User: The target is a resolvase/invertase-type recombinase catalytic domain-containing protein from Nocardia terpenica, possibly one domain of it: MLRAVGYINSALPGWPNNEDRVQRHARSLGYHLARVLVYSTSTVDDPIARLLNTARNYDAAAVITPTLEHIGGDPAPIRAVCDLEIIYPATTYART

The starting minibinder is: HLSDEEFFALIDRLEIFLKEQLRKVRERIEEEGPTEEKEEEEDALIYFLAKIDYFKKQGKAPQKHRDRFLRKLREYIERFILN

This is the structural model for those sequences.
């Protein structure tokens, strides 16, 4: 079973419900959800860099996150490492 | 079941404890370098502190969210504090 890492920006609205949504989305796509990270720039110096380091450490096939806004709007840094799975709207940005 | 007042008093006390644990694990990471286990501990602490801040800003915490928070907190304590 392929692994995924969930990512939630805690500064954005909907956070507690988004935790459940990431879990359900991973299950629906057949991923093992290894970790769910909940960061913001107030708690972590470089949240995207830390996310990517975690994804590499877990050999994640995907990062799952509610919307592009959660990762700052640009899929490219994540796509260099693995697939990016957005929930709203349900979209796969394949690894490059 | 904790009342709302009891729950918010509890998370005020937990916040103090968790901030100290975060300071300690960050110090260990700086002094000894990161490991997967140290980063897992740090991430758990970041999660709990972010959740406490969220509950305080909302002024409410539905029972489902309290239960998940307390369950994850118990798992953290058993793994990183009591072992």
């Amino acid at each position: 079973m392929l692994r995924a890492v969930g990512y939630i920006n805690s500064a954005l609205p909907g956070w507690p419900n988004n935790e459940d949504r990431v879990q359900r989305h991973a299950r629906s796509l057949g991923y093992h959800l290894a970790r769910v990270l909940v960061y913001s720039t107030s708690t972590v110096d470089d949240p995207i860099a830390r996310l990517l380091n975690t994804a590499r450490n877990y050999d994640a096939a995907a990062v799952i996150t509610p919307t592009l806004e959660h990762i700052g709007g640009d899929p490219a840094p994540i796509r260099a490492v693995c697939d990016l799975e957005i929930i709203y709207p349900a979209t796969t940005y394949a690894r490059t | 079941h904790l009342s709302d007042e009891e729950f918010f008093a509890l998370i005020d006390r937990l916040e103090i404890f968790l901030k100290e644990q975060l300071r300690k694990v960050r110090e260990r990471i700086e002094e000894e370098g990161p490991t997967e286990e140290k980063e897992e501990e740090e991430d758990a602490l970041i999660y709990f502190l972010a959740k406490i801040d969220y509950f305080k800003k909302q002024g409410k915490a539905p029972q489902k969210h309290r239960d998940r928070f307390l369950r994850k907190l118990r798992e953290y304590i058993e793994r990183f504090i009591l072992n």

Where do they meet?

Expert: The site includes target W15, P16, E19, D20, R50 and Y58 in helices, R35, V38 and Y39 in strands, and T43 in a loop. The binder faces it mainly with helices 2 and 3. All structures and changes in binding are computed, with no measurement to confirm them.

User: What does D43W do in binder helix 2?

Expert: D43 forms salt bridges with target R35 and R50, and both hydrogen-bonds to and rests against target Y39. The variant ranks far lower than the start, which remains the incumbent. No reliable binding pose emerges, probably because a bulky, neutral ring cannot replace a small carboxylate between two arginines.

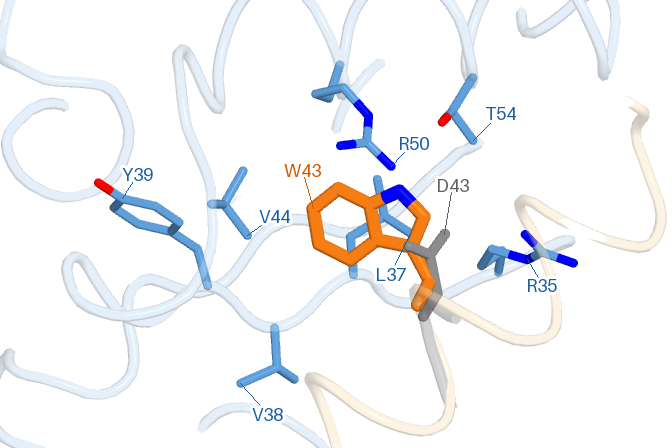
D43W, with the old side chain gray, the new one orange, and target residues including R35, Y39 and R50 blue. The close-ups each come from a single predicted structure, whose polar contacts are dashed; the text counts only contacts that most of the models share.

User: And R68K, in helix 3?

Expert: R68 lies against target E19 and pairs with both E19 and D20. The ranking hardly moves, so the incumbent stays. Lysine bridges only to D20, while binder K64 loses that partner and binder E40 gains contact with target R35. Keeping a positive charge may suffice.

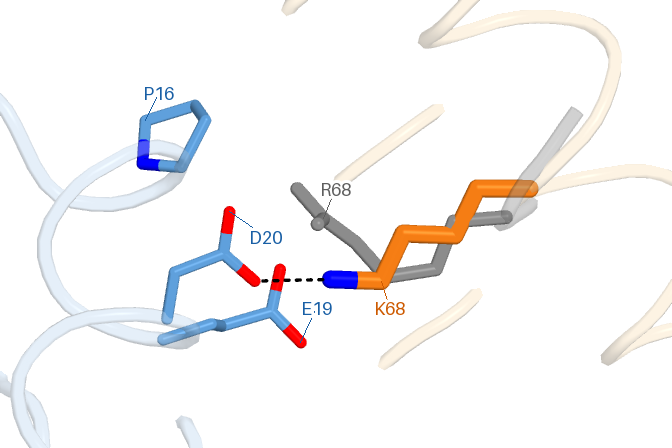
R68K beside target P16, E19 and D20.

User: What about E39D+H65Y?

Expert: E39, in helix 2, grazes target R50 and N53, while H65, in helix 3, sits against target P16. The modelled interface improves, making this the incumbent. D39 only brushes R50; Y65 keeps P16 and adds a hydrogen bond to target N17. That bond may help, but neither substitution can be credited alone.

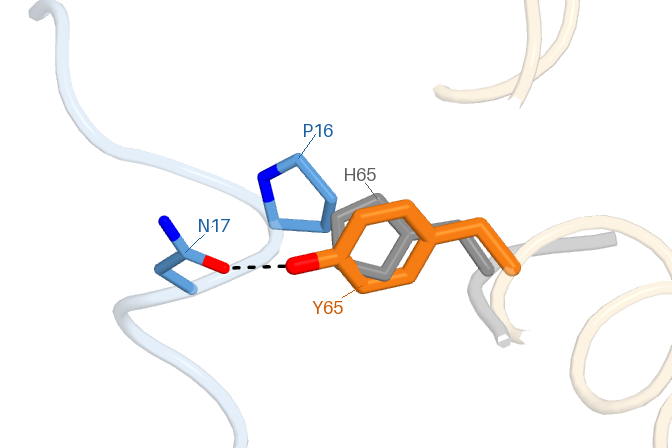
H65Y beside target P16 and N17.

User: How does E40I fare?

Expert: E40, in helix 2, has a salt bridge to target R35 and a hydrogen bond to target Y58. This variant ranks higher and is carried forward. Isoleucine scarcely reaches either residue, so the contacts do not explain the gain.

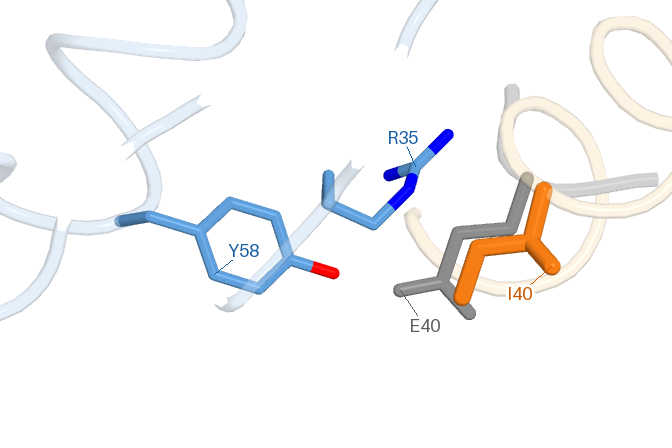
E40I near target R35 and Y58.

User: What happens with R26Y, in helix 1?

Expert: R26 hydrogen-bonds to the backbone of target T43. The modelled interface deteriorates sharply. Tyrosine finds no lasting contact, suggesting that arginine's reach and hydrogen-bond donors are needed to hold this loop.

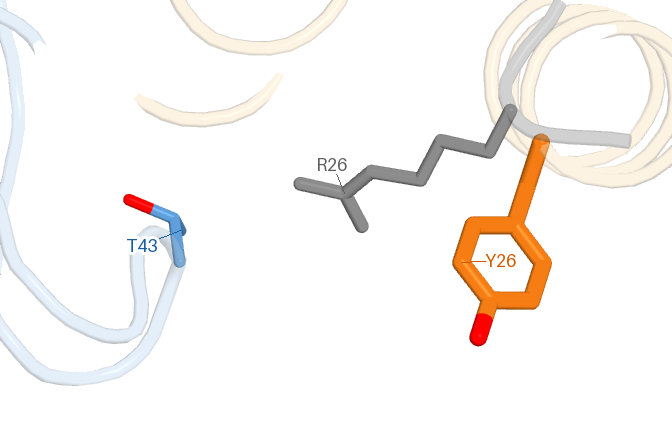
R26Y near target T43.

User: And K51R, in helix 2?

Expert: K51 lies across target W15 and P16 and forms a salt bridge with target E19. The variant ranks about level with the incumbent and is not kept. Arginine makes the same contacts, as might be expected of another long, positive side chain.

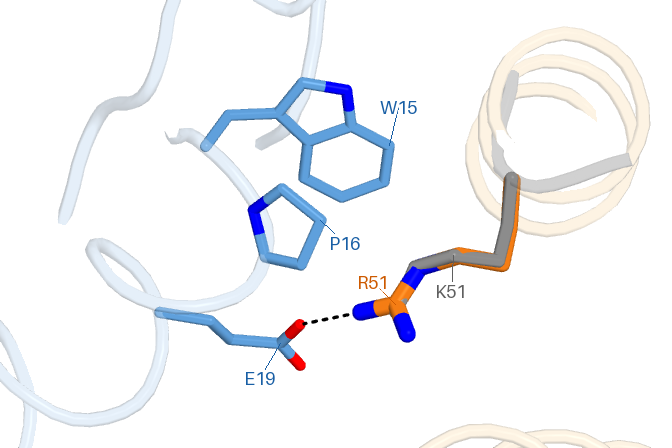
K51R with target W15, P16 and E19.

User: What does D39W do?

Expert: D39 only skims target R35 and R50. The variant ranks far lower. Tryptophan settles against target R50 and N53, but its bulk may disturb the neighbouring salt bridges. Added contact need not make a better interface.

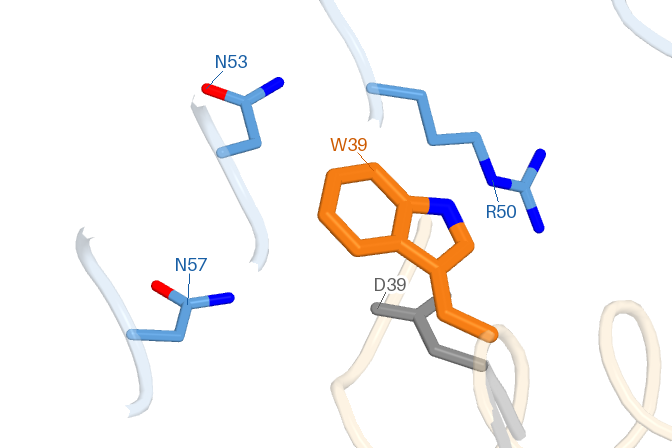
D39W with target R50, N53 and N57.

User: How about D43P?

Expert: D43 still engages target R35, R50 and Y39. The modelled interface deteriorates severely, and the binder cannot be placed with confidence. Proline may distort helix 2, and like tryptophan it removes the carboxylate, the likely common cause.

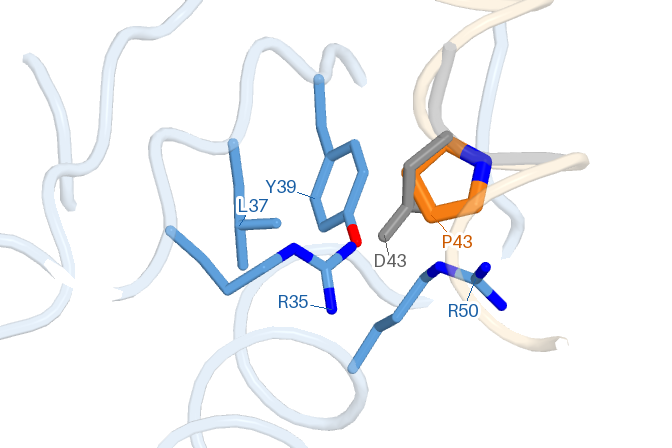
D43P laid onto the earlier design's pose, with target R35, L37, Y39 and R50.

User: And D39N?

Expert: D39 has just its glancing contacts with target R35 and R50. The ranking is essentially unchanged, and aspartate stays. Asparagine also grazes R50, suggesting that small size matters more here than charge.

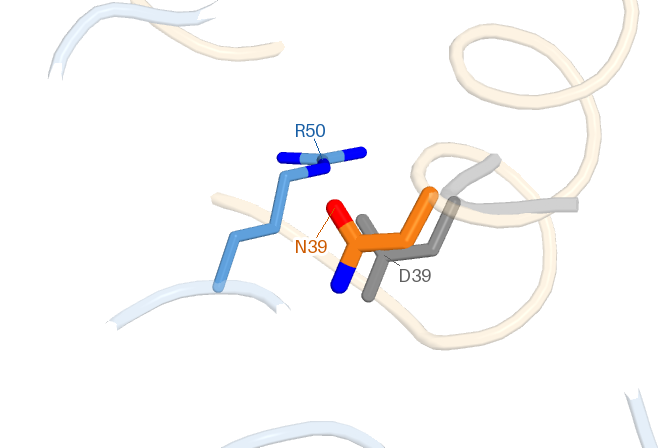
D39N near target R50.

User: What comes of K51L?

Expert: K51 touches target W15 and P16 while pairing with target E19. The variant ranks higher and becomes the incumbent. Leucine keeps W15 and P16 without the salt bridge, and E19 gains packing from binder R68 and a salt bridge from binder K72. A nonpolar side chain probably suits these two rings better, while helix 3 satisfies the acid.

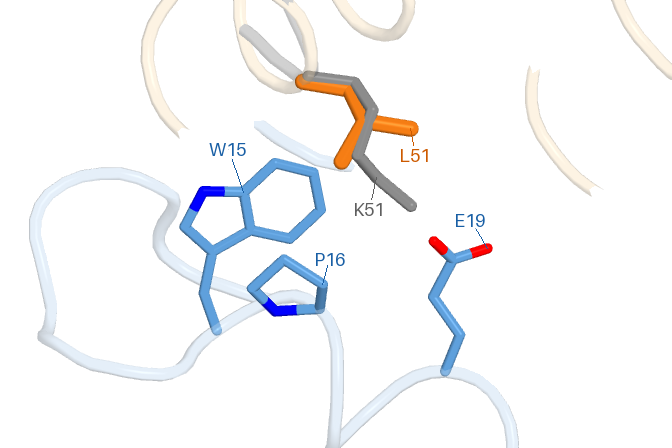
K51L with target W15, P16 and E19.

User: What about L51F?

Expert: L51 rests on target W15 and P16. The modelled interface holds steady, so leucine is retained. Phenylalanine covers the same pair, which seems to accept either aliphatic or aromatic partners.

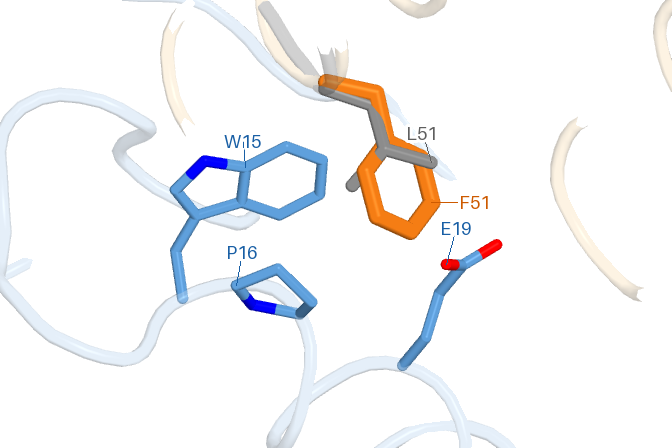
L51F with target W15, P16 and E19.

User: And L51Q?

Expert: This replaces the same leucine against target W15 and P16, and the variant ranks lower. Glutamine still touches both, and binder Y54 gains a hydrogen bond to the W15 backbone. The likely cost is placing a polar amide against a nonpolar patch.

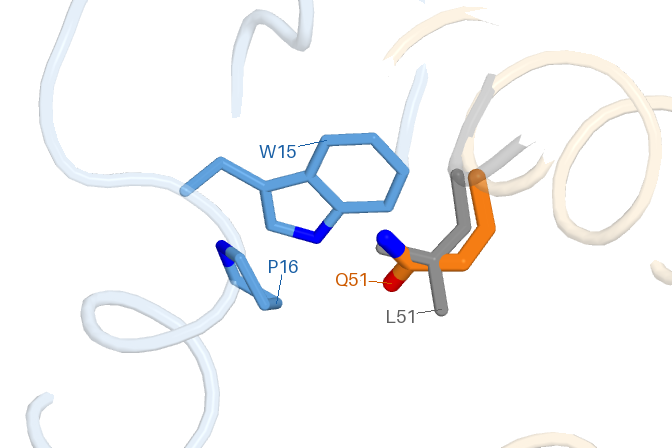
L51Q with target W15 and P16.

User: How does E36N fare, in helix 2?

Expert: E36 hydrogen-bonds to target Y58. There is little change in rank, and the incumbent stands. Asparagine preserves the bond, which apparently needs no charge.

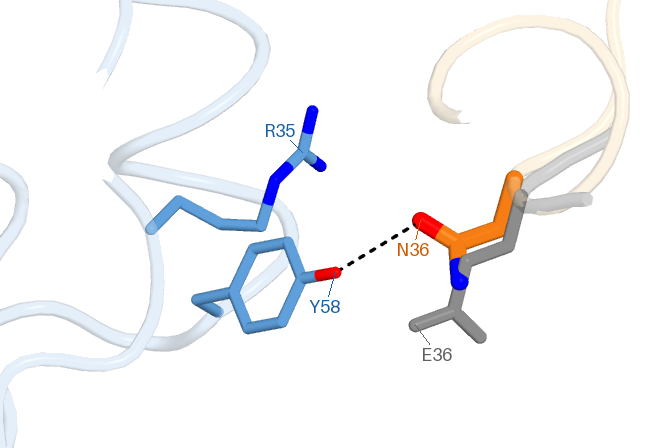
E36N near target R35 and Y58.

User: What does Y65E do?

Expert: Y65 leans on target P16 and hydrogen-bonds to target N17. The variant ranks about the same and is not adopted. Glutamate merely brushes N17, so the tyrosine's contacts look dispensable in this design.

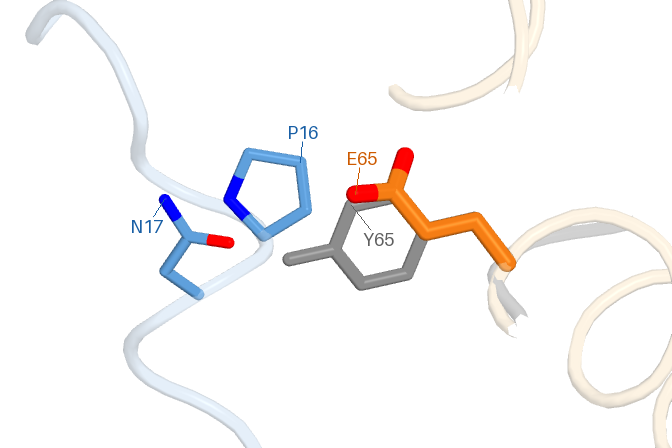
Y65E beside target P16 and N17.

User: And Y54D+Y65M?

Expert: Y54, in helix 2, covers target W15 and P16, and Y65 meets target P16 and N17. The modelled interface neither improves nor deteriorates appreciably, so both tyrosines stay. D54 retains only P16, which M65 hardly reaches. These positions appear tolerant, although opposing effects could cancel.

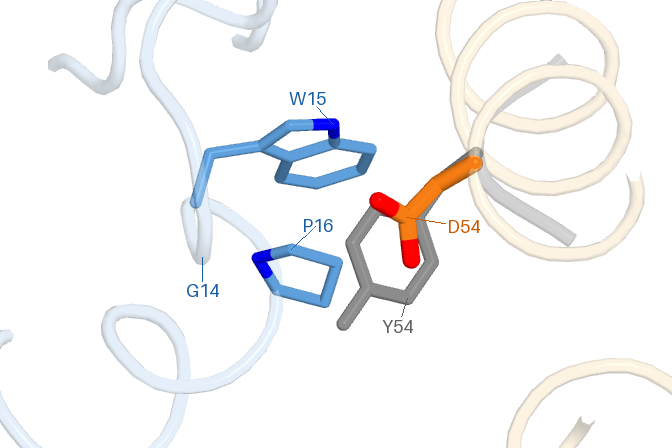
Y54D with target G14, W15 and P16.

User: What about Y54R+R68Q?

Expert: Y54 lies on target W15 and P16. R68 hydrogen-bonds to the P16 backbone, rests on target E19, and bridges to both E19 and D20. Together the substitutions rank lower. R54 touches W15 and bonds to the backbone of target S10, L12 and W15, while Q68 has just a hydrogen bond to E19. Binder I46 shifts from target Y39 to T43. Losing the charge at binder position 68 is a plausible cause, but it is not isolated.

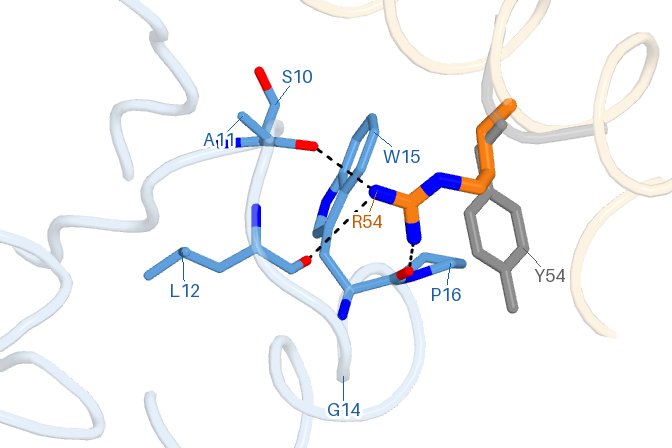
Y54R with target residues including S10, L12, W15 and P16.

User: What happens with D39I+A50E?

Expert: D39 grazes target R35 and R50, and A50, also in helix 2, sits against target W15. The modelled interface deteriorates. I39 contacts R50, while E50 presses against target S10, W15 and V38 and hydrogen-bonds with S10, S40 and W15. Binder I46 gains target T43, but binder E36 and Y65 lose their bonds to target Y58 and N17. Either larger side chain could be nudging the binder out of position.

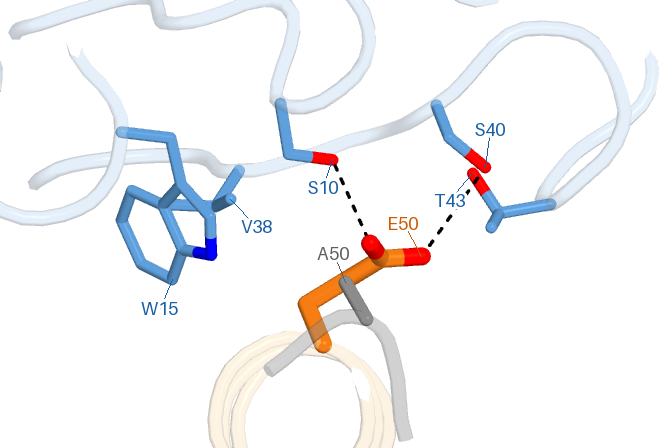
A50E with target S10, W15, V38, S40 and T43.

User: And A50Y?

Expert: A50 sets only a methyl group against target W15. The variant ranks far lower. Tyrosine touches target S10 and W15 and bonds to the S10 backbone, and binder D39 gains a salt bridge to target R50. However, binder E36, I46 and Y47 lose their respective contacts with target Y58, Y39 and V38. The large ring probably keeps helix 2 from seating properly.

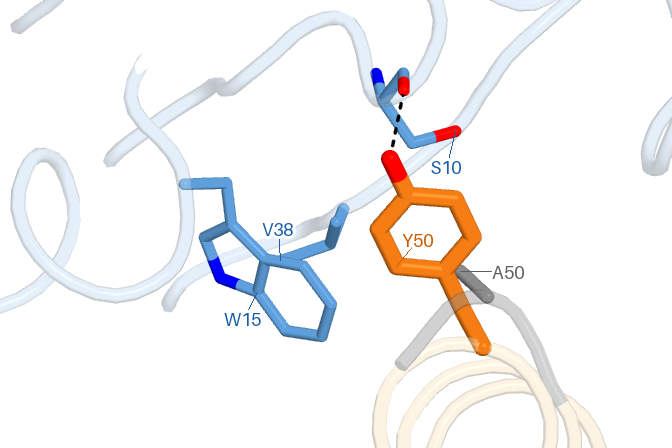
A50Y with target S10, W15 and V38.

User: Which design is best overall?

Expert: The incumbent carrying E39D+E40I+K51L+H65Y ranks far higher than the start, and its interface is predicted with confidence.

Its sequence is: HLSDEEFFALIDRLEIFLKEQLRKVRERIEEEGPTEEKDIEEDALIYFLALIDYFKKQGKAPQKYRDRFLRKLREYIERFILN

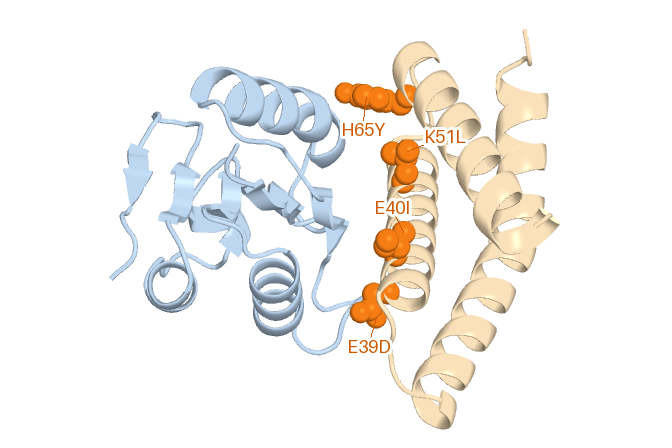
The final complex, with the target pale blue, the binder pale orange, and side chains that differ from the start as orange spheres.

User: What does this target want from a binder?

Expert: The predictions favor a closely seated helix 2, with aspartate at binder position 43 between target R35 and R50, and arginine at position 26 of helix 1 reaching the target T43 backbone. Against target W15, they favor a small residue at binder position 50 and a nonpolar one, leucine or phenylalanine, at 51. Arginine or lysine at binder position 68 appears to suit the acidic patch of target E19 and D20.

Binder E42, I46, Y47, K64 and K72 also line the interface, though no variant tests them. Isoleucine is preferred to glutamate at binder position 40 for unclear reasons, and positions 36, 65 and perhaps 54 allow some variety. The predictions argue against replacing binder D43 or R26, adding bulk at 39 or 50, or putting a polar side chain at 51, even when new contacts appear.